# Side-chain swaps in a nanobody against a DUF3630 protein

The target is a DUF3630 domain-containing protein from Pseudoalteromonas phenolica: MTQITFNTEFKFLQIAPDFFPEADEFSFWGQIFLNHNTISILETSEGADRHQIRFCWQGQNFNLNFEHYSDSLWISSEGIEAELLLEPLQLFLLSTFS

The starting binder is a nanobody (VHH): QVKLEESGGGSVQAGGSLRLSCAASGHIFGNYIMGWFRQVPGKEREGVARILSGSGITWYADSVRDRFTISQDNAKNTVYLQMNSLKLEDTAIYYCTLSRLGGGYISYTPNVWGQGTQVTVSS

Computed backbone of the complex, before any changes:
Amino acid sequence: MTQITFNTEFKFLQIAPDFFPEADEFSFWGQIFLNHNTISILETSEGADRHQIRFCWQGQNFNLNFEHYSDSLWISSEGIEAELLLEPLQLFLLSTFS
Amino acid sequence: QVKLEESGGGSVQAGGSLRLSCAASGHIFGNYIMGWFRQVPGKEREGVARILSGSGITWYADSVRDRFTISQDNAKNTVYLQMNSLKLEDTAIYYCTLSRLGGGYISYTPNVWGQGTQVTVSS
Repeated sequence: MTQITFNTEFKFLQIAPDFFPEADEFSFWGQIFLNHNTISILETSEGADRHQIRFCWQGQNFNLNFEHYSDSLWISSEGIEAELLLEPLQLFLLSTFS
Repeated sequence: QVKLEESGGGSVQAGGSLRLSCAASGHIFGNYIMGWFRQVPGKEREGVARILSGSGITWYADSVRDRFTISQDNAKNTVYLQMNSLKLEDTAIYYCTLSRLGGGYISYTPNVWGQGTQVTVSS
């Protein structure tokens, strides 16, 4: 079961899947993870060690980040209004897990 | 119980093309991934291509990217693998697969395997 933890100090959602995607699988994994009617995927990007899917939820923008070297997955917000939606977003994503 | 039936395998010369089909039948609910794995004798099975039901989000192994295309016909619960520019190293048994997606669980390990169809590429 994928775990989602809200880091209140640094304001991001830590994502811990049961099976960490390979670097070439991140885009596929992330699009499935974000595949909900209320989420719009805006763009994807790939760097040397970091991949990112930018998405919109409830009028605010977020990034799903994957760092292959450290096997880290997290959601960061774009701006203060999006930051205030991180905990609601956590609860929404968890609600889709049943 | 879900059953997968492959067709379209066979022999072809290098540079040629083949089209595999896989029809899923039985009790299919929710989101699922259909796809293809292949196995060369003496080696582990490897993923080739995957497609998410409905939405059509796809994935390809690097070794087949730009040569193979996976597609679906949702009305028939059928997926296709168009294999172009075939190489000797594409020779393998190709298995159709289905993976069920549950809530917060995303796994590419198939729940259901087809019987396999041989693809042989010769020079």

The site combines hydrophobic helix residues of the target (F28, W29, I32, F33) with an acidic pair (D24, E25) and loop residues such as T2 and F19. The nanobody meets it mainly through its CDR2 and CDR3 loops. Numbering is sequential along each chain and follows no antibody scheme.

All structures and binding outcomes here are computed by a model, and none is measured in an experiment. Each design is compared with the reference, the best design so far, which is initially the starting nanobody.

## G103L/I106W

What happens when two CDR3 residues grow, as in G103L/I106W?

Result: The design ranks lower. In the reference, binder I106 rests against target W29, I32 and F33, while G103 grazes the target's C-terminus. The variant cannot be placed reliably. Tryptophan may be too bulky here, but neither swap is tested alone.

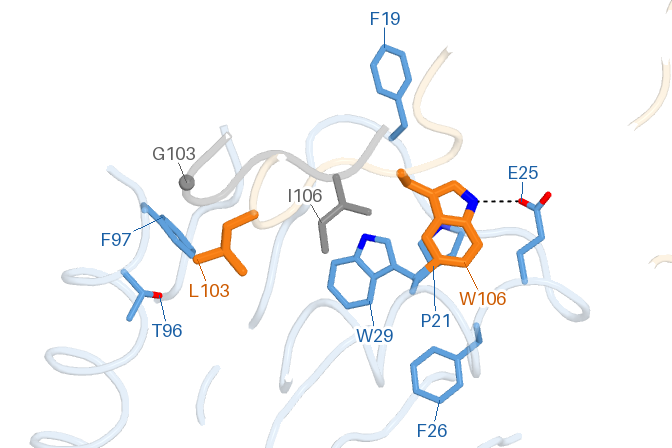
G103L/I106W near target F19, W29 and F97, with old side chains gray, new ones orange and target residues blue. Each close-up shows one of several predicted models, with close polar atoms joined by dashes; the text follows the consensus of the predictions, so the two can differ.

## W59R

How does W59R, which puts a positive charge in CDR2, fare?

Result: It is predicted to bind more weakly. Binder W59 lies against target E25 and F28 and hydrogen-bonds to the D24 backbone. Arginine yields no dependable pose, suggesting that a charge suited to the nearby acids cannot replace the broad ring.

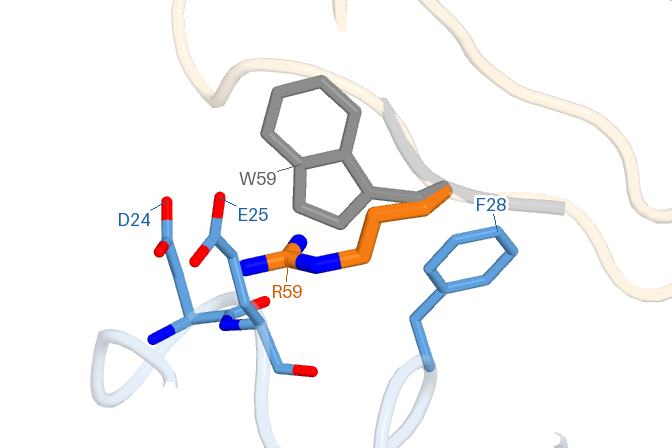
W59R laid onto the reference pose, with target D24, E25 and F28.

## I57E

What does an acid in CDR2 do, in I57E?

Result: This design scores below the reference. Binder I57 touches target F28 and Q31, and with glutamate the binding position becomes uncertain. A carboxylate is probably a poor partner for the face of F28.

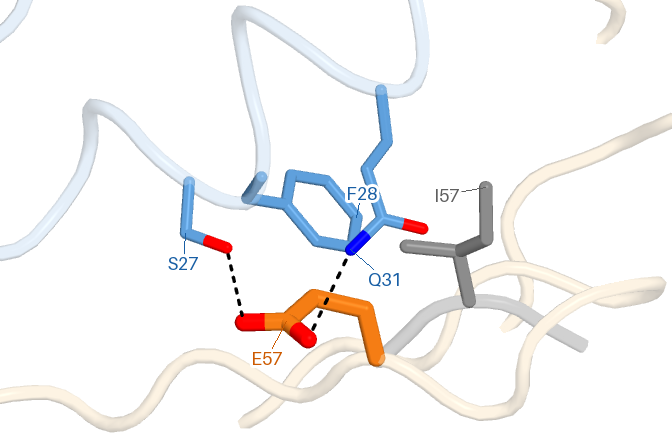
I57E with target S27, F28 and Q31.

## I57Q

What about the uncharged I57Q?

Result: It also ranks lower. No clear pose emerges to replace isoleucine's contacts with target F28 and Q31. Charge alone therefore cannot explain both losses; isoleucine's branched, nonpolar shape may matter.

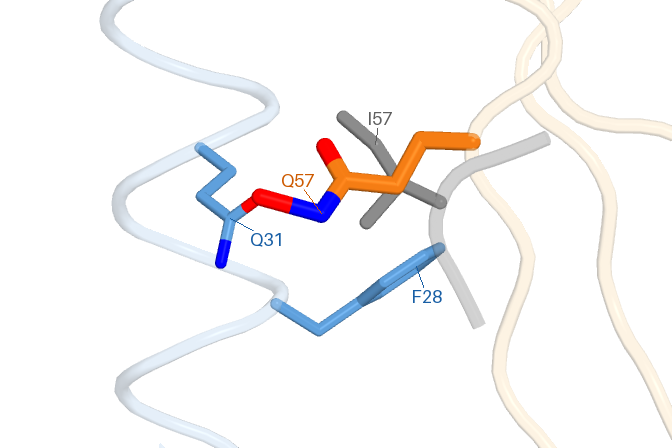
I57Q with target F28 and Q31.

## R50E/I57L

How does CDR2 respond to R50E/I57L?

Result: The pair is less likely to bind, by the model. Binder R50 forms a salt bridge with target E25 and, like I57, leans on F28. The variant has no trustworthy placement. Repulsion between the two glutamates is plausible, though leucine's share is unknown.

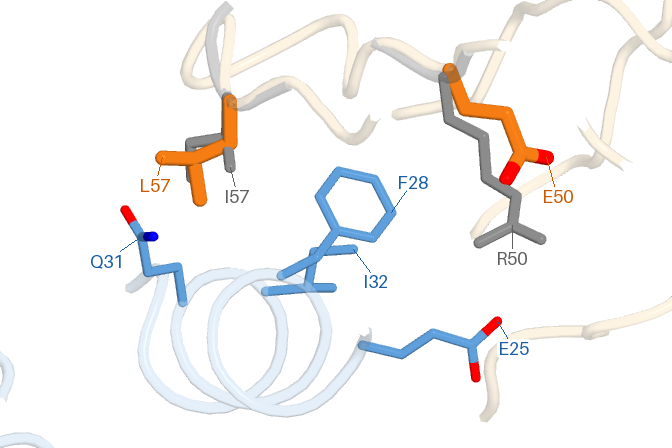
R50E/I57L laid onto the reference pose, with target E25, F28 and Q31.

## L52F

What follows when L52F adds a ring to CDR2?

Result: The design ranks higher and becomes the reference. Binder L52 only brushes target I32 and N35, whereas F52 sits against both and reaches F28. The larger side chain seems to fill space along the helix.

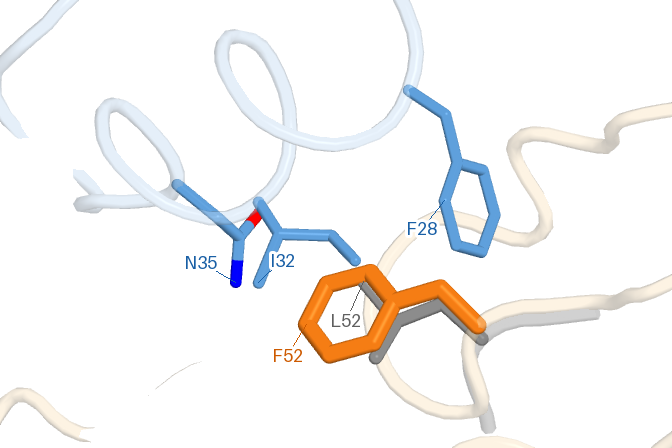
L52F with target F28, I32 and N35.

## N31P

What is the effect of N31P in CDR1?

Result: It scores far below the reference. Binder N31 has only a glancing contact with target N35, too little to explain why the model now cannot settle on a pose. Proline may distort the loop's backbone.

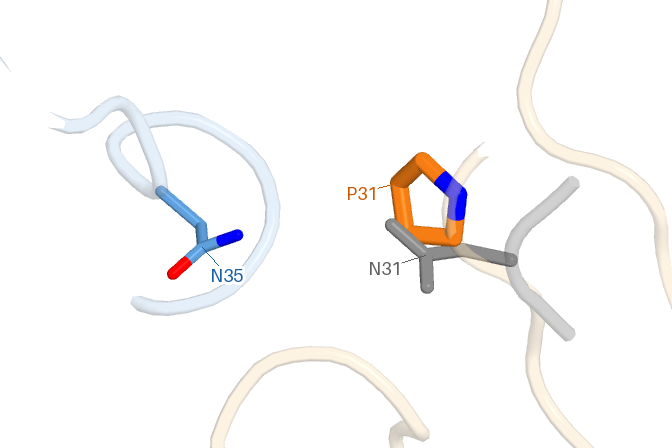
N31P with target N35.

## R50H

How does histidine compare with arginine in CDR2, in R50H?

Result: Predicted binding is much weaker. Histidine is shorter and mostly neutral, so it probably cannot reproduce the salt bridge to target E25. The complex is too uncertain to show new contacts.

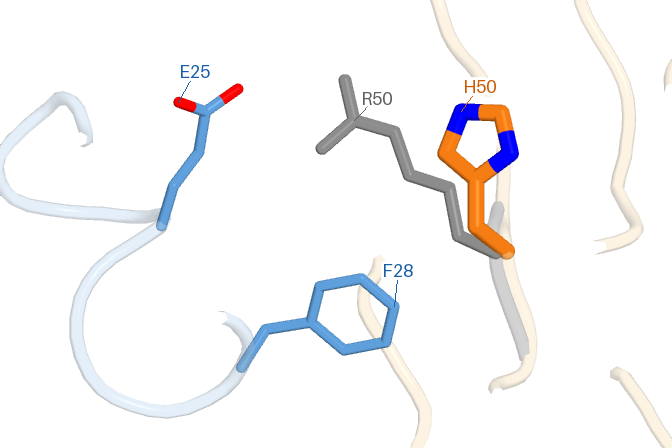
R50H laid onto the reference pose, with target E25 and F28.

## N31L/G103P

What comes of changing CDR1 and CDR3 together with N31L/G103P?

Result: The design ranks far lower. Binder N31 skims target N35, G103 skims target M1, F97 and S98, and the variant lacks a reliable pose. Such light contacts explain little; either swap might alter a loop's shape.

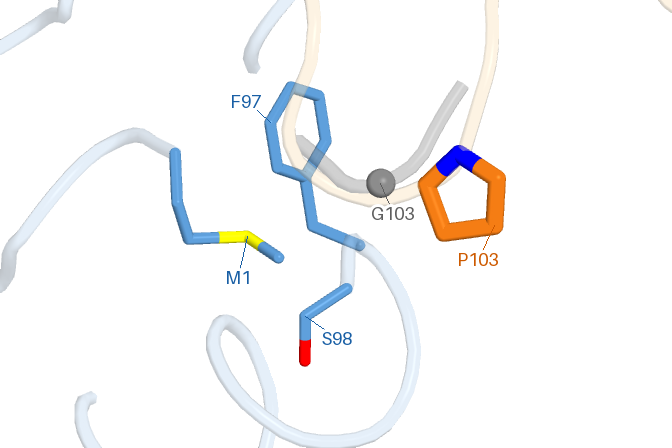
G103P with target M1, F97 and S98.

## R50I

Where does the hydrophobic CDR2 swap R50I rank?

Result: It scores below the reference. The salt bridge to target E25 disappears, and the binder adopts a different pose in which I50 just reaches target F28 and I32. Every replacement tried here gives up arginine's long, positive side chain, a likely common cause.

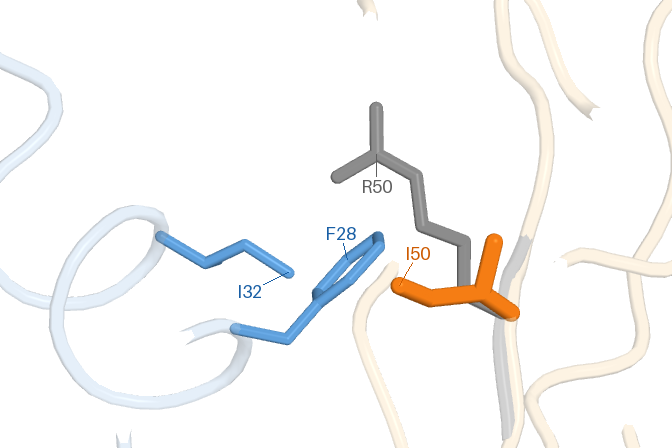
R50I with target F28 and I32, the old binder laid onto the new pose.

## G104I

What happens when G104I gives a CDR3 glycine a side chain?

Result: The ranking is about level, and the reference stays. Binder G104 hydrogen-bonds through its backbone to target T2, while I104 instead nestles against T2, I4, F33 and F97. The added contact may offset the lost bond.

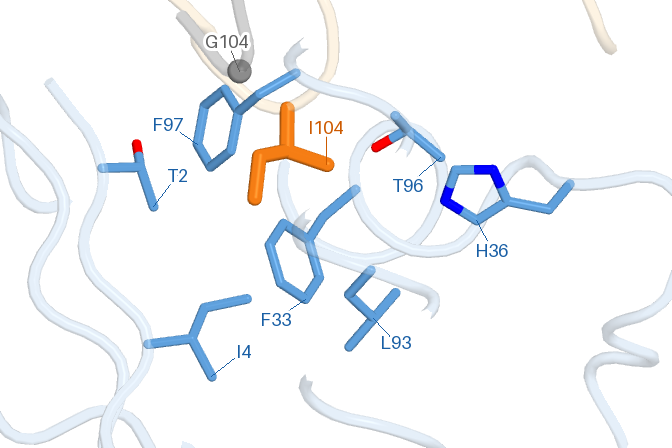
G104I with target T2, I4, F33 and F97.

## G103N/G104K

How do the polar CDR3 swaps G103N/G104K fare?

Result: Predicted binding is essentially unchanged, and neither is kept. Binder N103, like the glycine, hardly meets the target. K104 retains backbone bonding to target T2, adds backbone bonds with T2 and F97, and lies along M1, F97 and S98. Extra contacts need not improve a design.

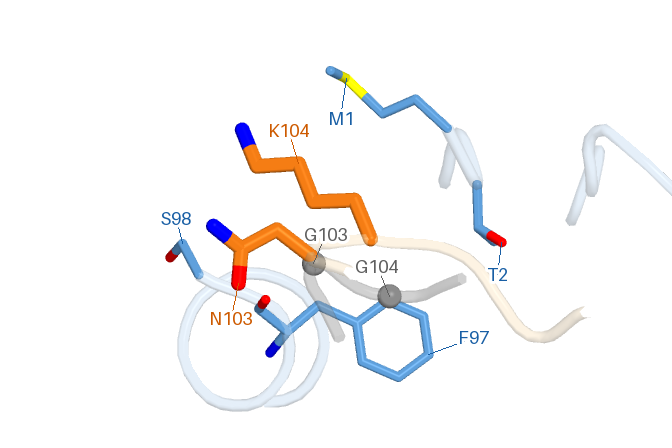
G103N/G104K with target M1, T2, F97 and S98.

## W59H

What does a smaller ring do in CDR2, in W59H?

Result: The swap is predicted to destabilize the complex greatly. No firm pose remains. Histidine, like arginine, probably cannot both cover target E25 and F28 and bond to the D24 backbone as tryptophan does.

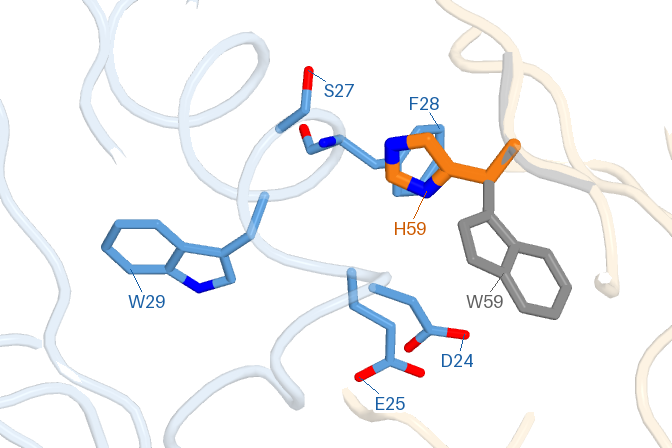
W59H laid onto the reference pose, with target D24, E25 and F28.

## I33S

How does the small, polar I33S in CDR1 compare?

Result: By the model, it is far less likely to bind. Binder I33 presses against target F28 and I32, and with serine the placement is unresolved. Serine presumably offers these hydrophobic residues too little nonpolar surface.

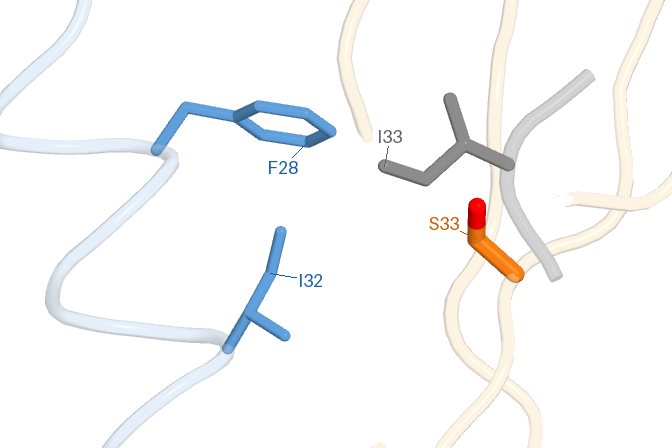
I33S with target F28 and I32.

## Y108F

What follows when Y108F removes a hydroxyl from CDR3?

Result: The design is predicted to bind much more tightly and becomes the reference, retaining L52F. Both rings contact target E25, F28 and W29, so the partners alone do not explain the gain. The hydroxyl may be costly to bury in this largely aromatic patch.

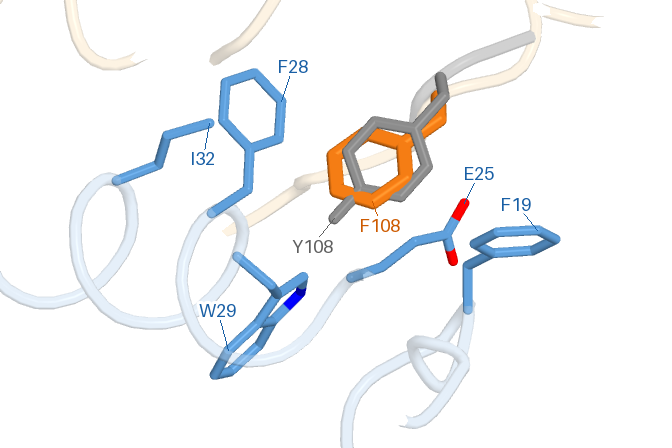
Y108F with target E25, F28 and W29.

## I106K/F108G

How does CDR3 respond to I106K/F108G?

Result: This pair ranks far lower. Binder I106 lies against target W29, I32 and F33, but K106 only grazes D18 and F19, and G108 loses the ring's contacts. Binder Y105 now meets target W29, while F52 loses target F28 and G104 loses its bond to target T2. Lost hydrophobic cover is the likely cause, though the swaps cannot be separated.

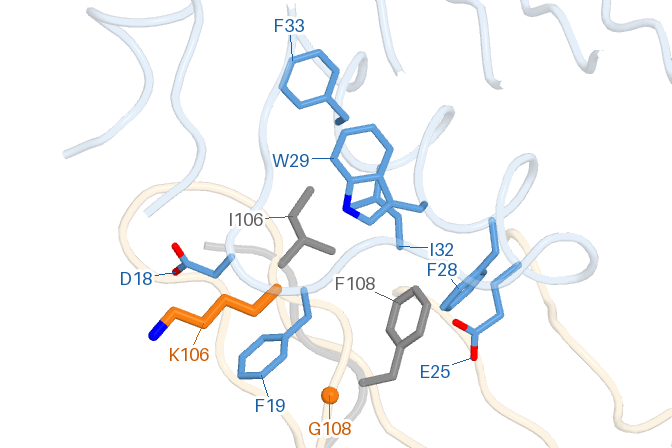
I106K/F108G with target D18, F19, F28, W29, I32 and F33.

## L101I/G102S

What do the neighboring CDR3 swaps L101I/G102S do?

Result: The design scores above the reference and replaces it. Binder I101 makes firmer contact with target I32 than leucine does, while position 102 has no lasting contact before or after. A closer fit may help, but so might serine's effect on the loop.

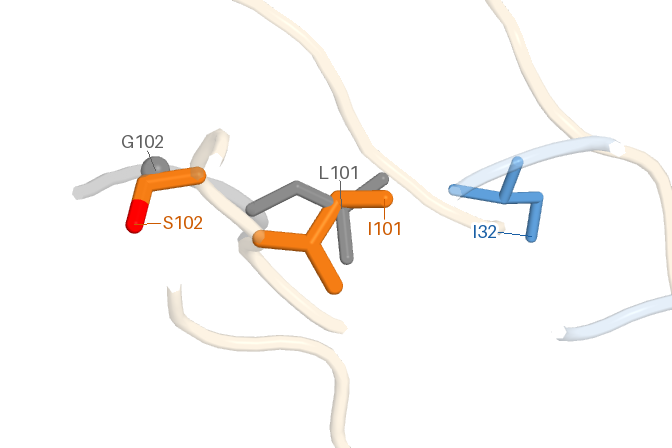
L101I/G102S with target I32.

## S53V/G103I

What happens when S53V/G103I adds branched side chains to CDR2 and CDR3?

Result: The pair is predicted to stabilize the complex, and both swaps are kept. Where binder G103 merely brushes target F97, I103 fits against I32, F33, H36 and F97. Position 53 has no stable contact either way. Binder I57 gains target N35, and F52 loses target F28. The new hydrophobic contact is a plausible cause, but G103I is not tested alone.

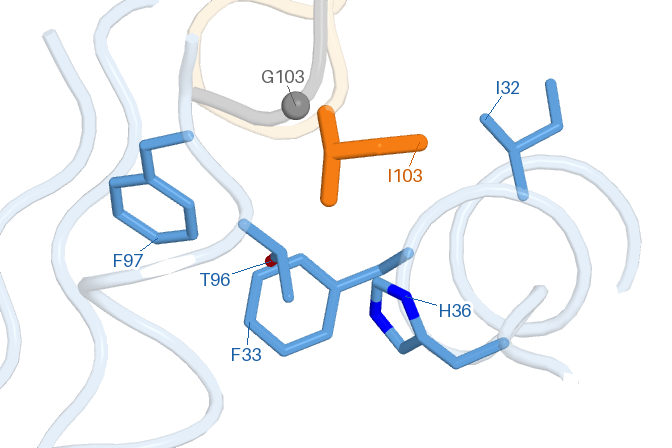
G103I with target I32, F33, H36 and F97.

## L52F/S53V/L101I/G102S/G103I/Y108F

The best design carries all these swaps, ranks far higher than the start and has a confidently predicted interface.

Its sequence is: QVKLEESGGGSVQAGGSLRLSCAASGHIFGNYIMGWFRQVPGKEREGVARIFVGSGITWYADSVRDRFTISQDNAKNTVYLQMNSLKLEDTAIYYCTLSRISIGYISFTPNVWGQGTQVTVSS

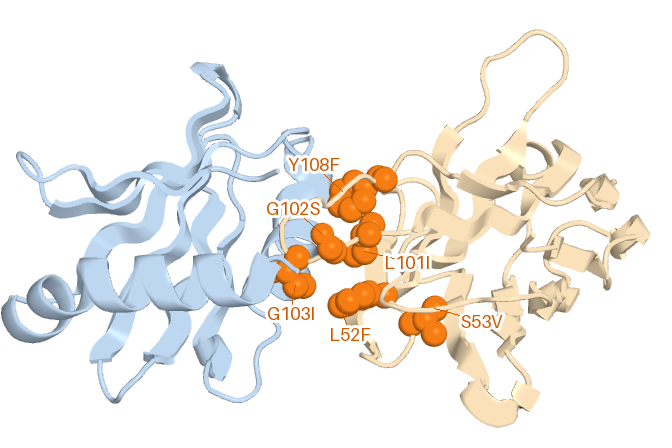
The final complex, with the target pale blue, the binder pale orange and side chains that differ from the start as orange spheres.

## What does this target want from a binder?

The predictions favor hydrophobic cover over target F28, W29, I32 and F33, supplied by binder I33, F52, I57, I106 and F108. Phenylalanine at 52 and especially at 108 has support from single swaps, whereas I101 and I103 are favored only as members of pairs. At the acidic edge, the model prefers binder R50 for its salt bridge to target E25, and W59 for its broad ring and its bond to the backbone of target D24. Binder position 104 tolerates larger side chains without predicted gain.

The predictions argue against replacing binder R50 or W59, or putting polar residues at 33 or 57. Designs that change N31 or I106 also rank lower, though most of that evidence comes from paired swaps.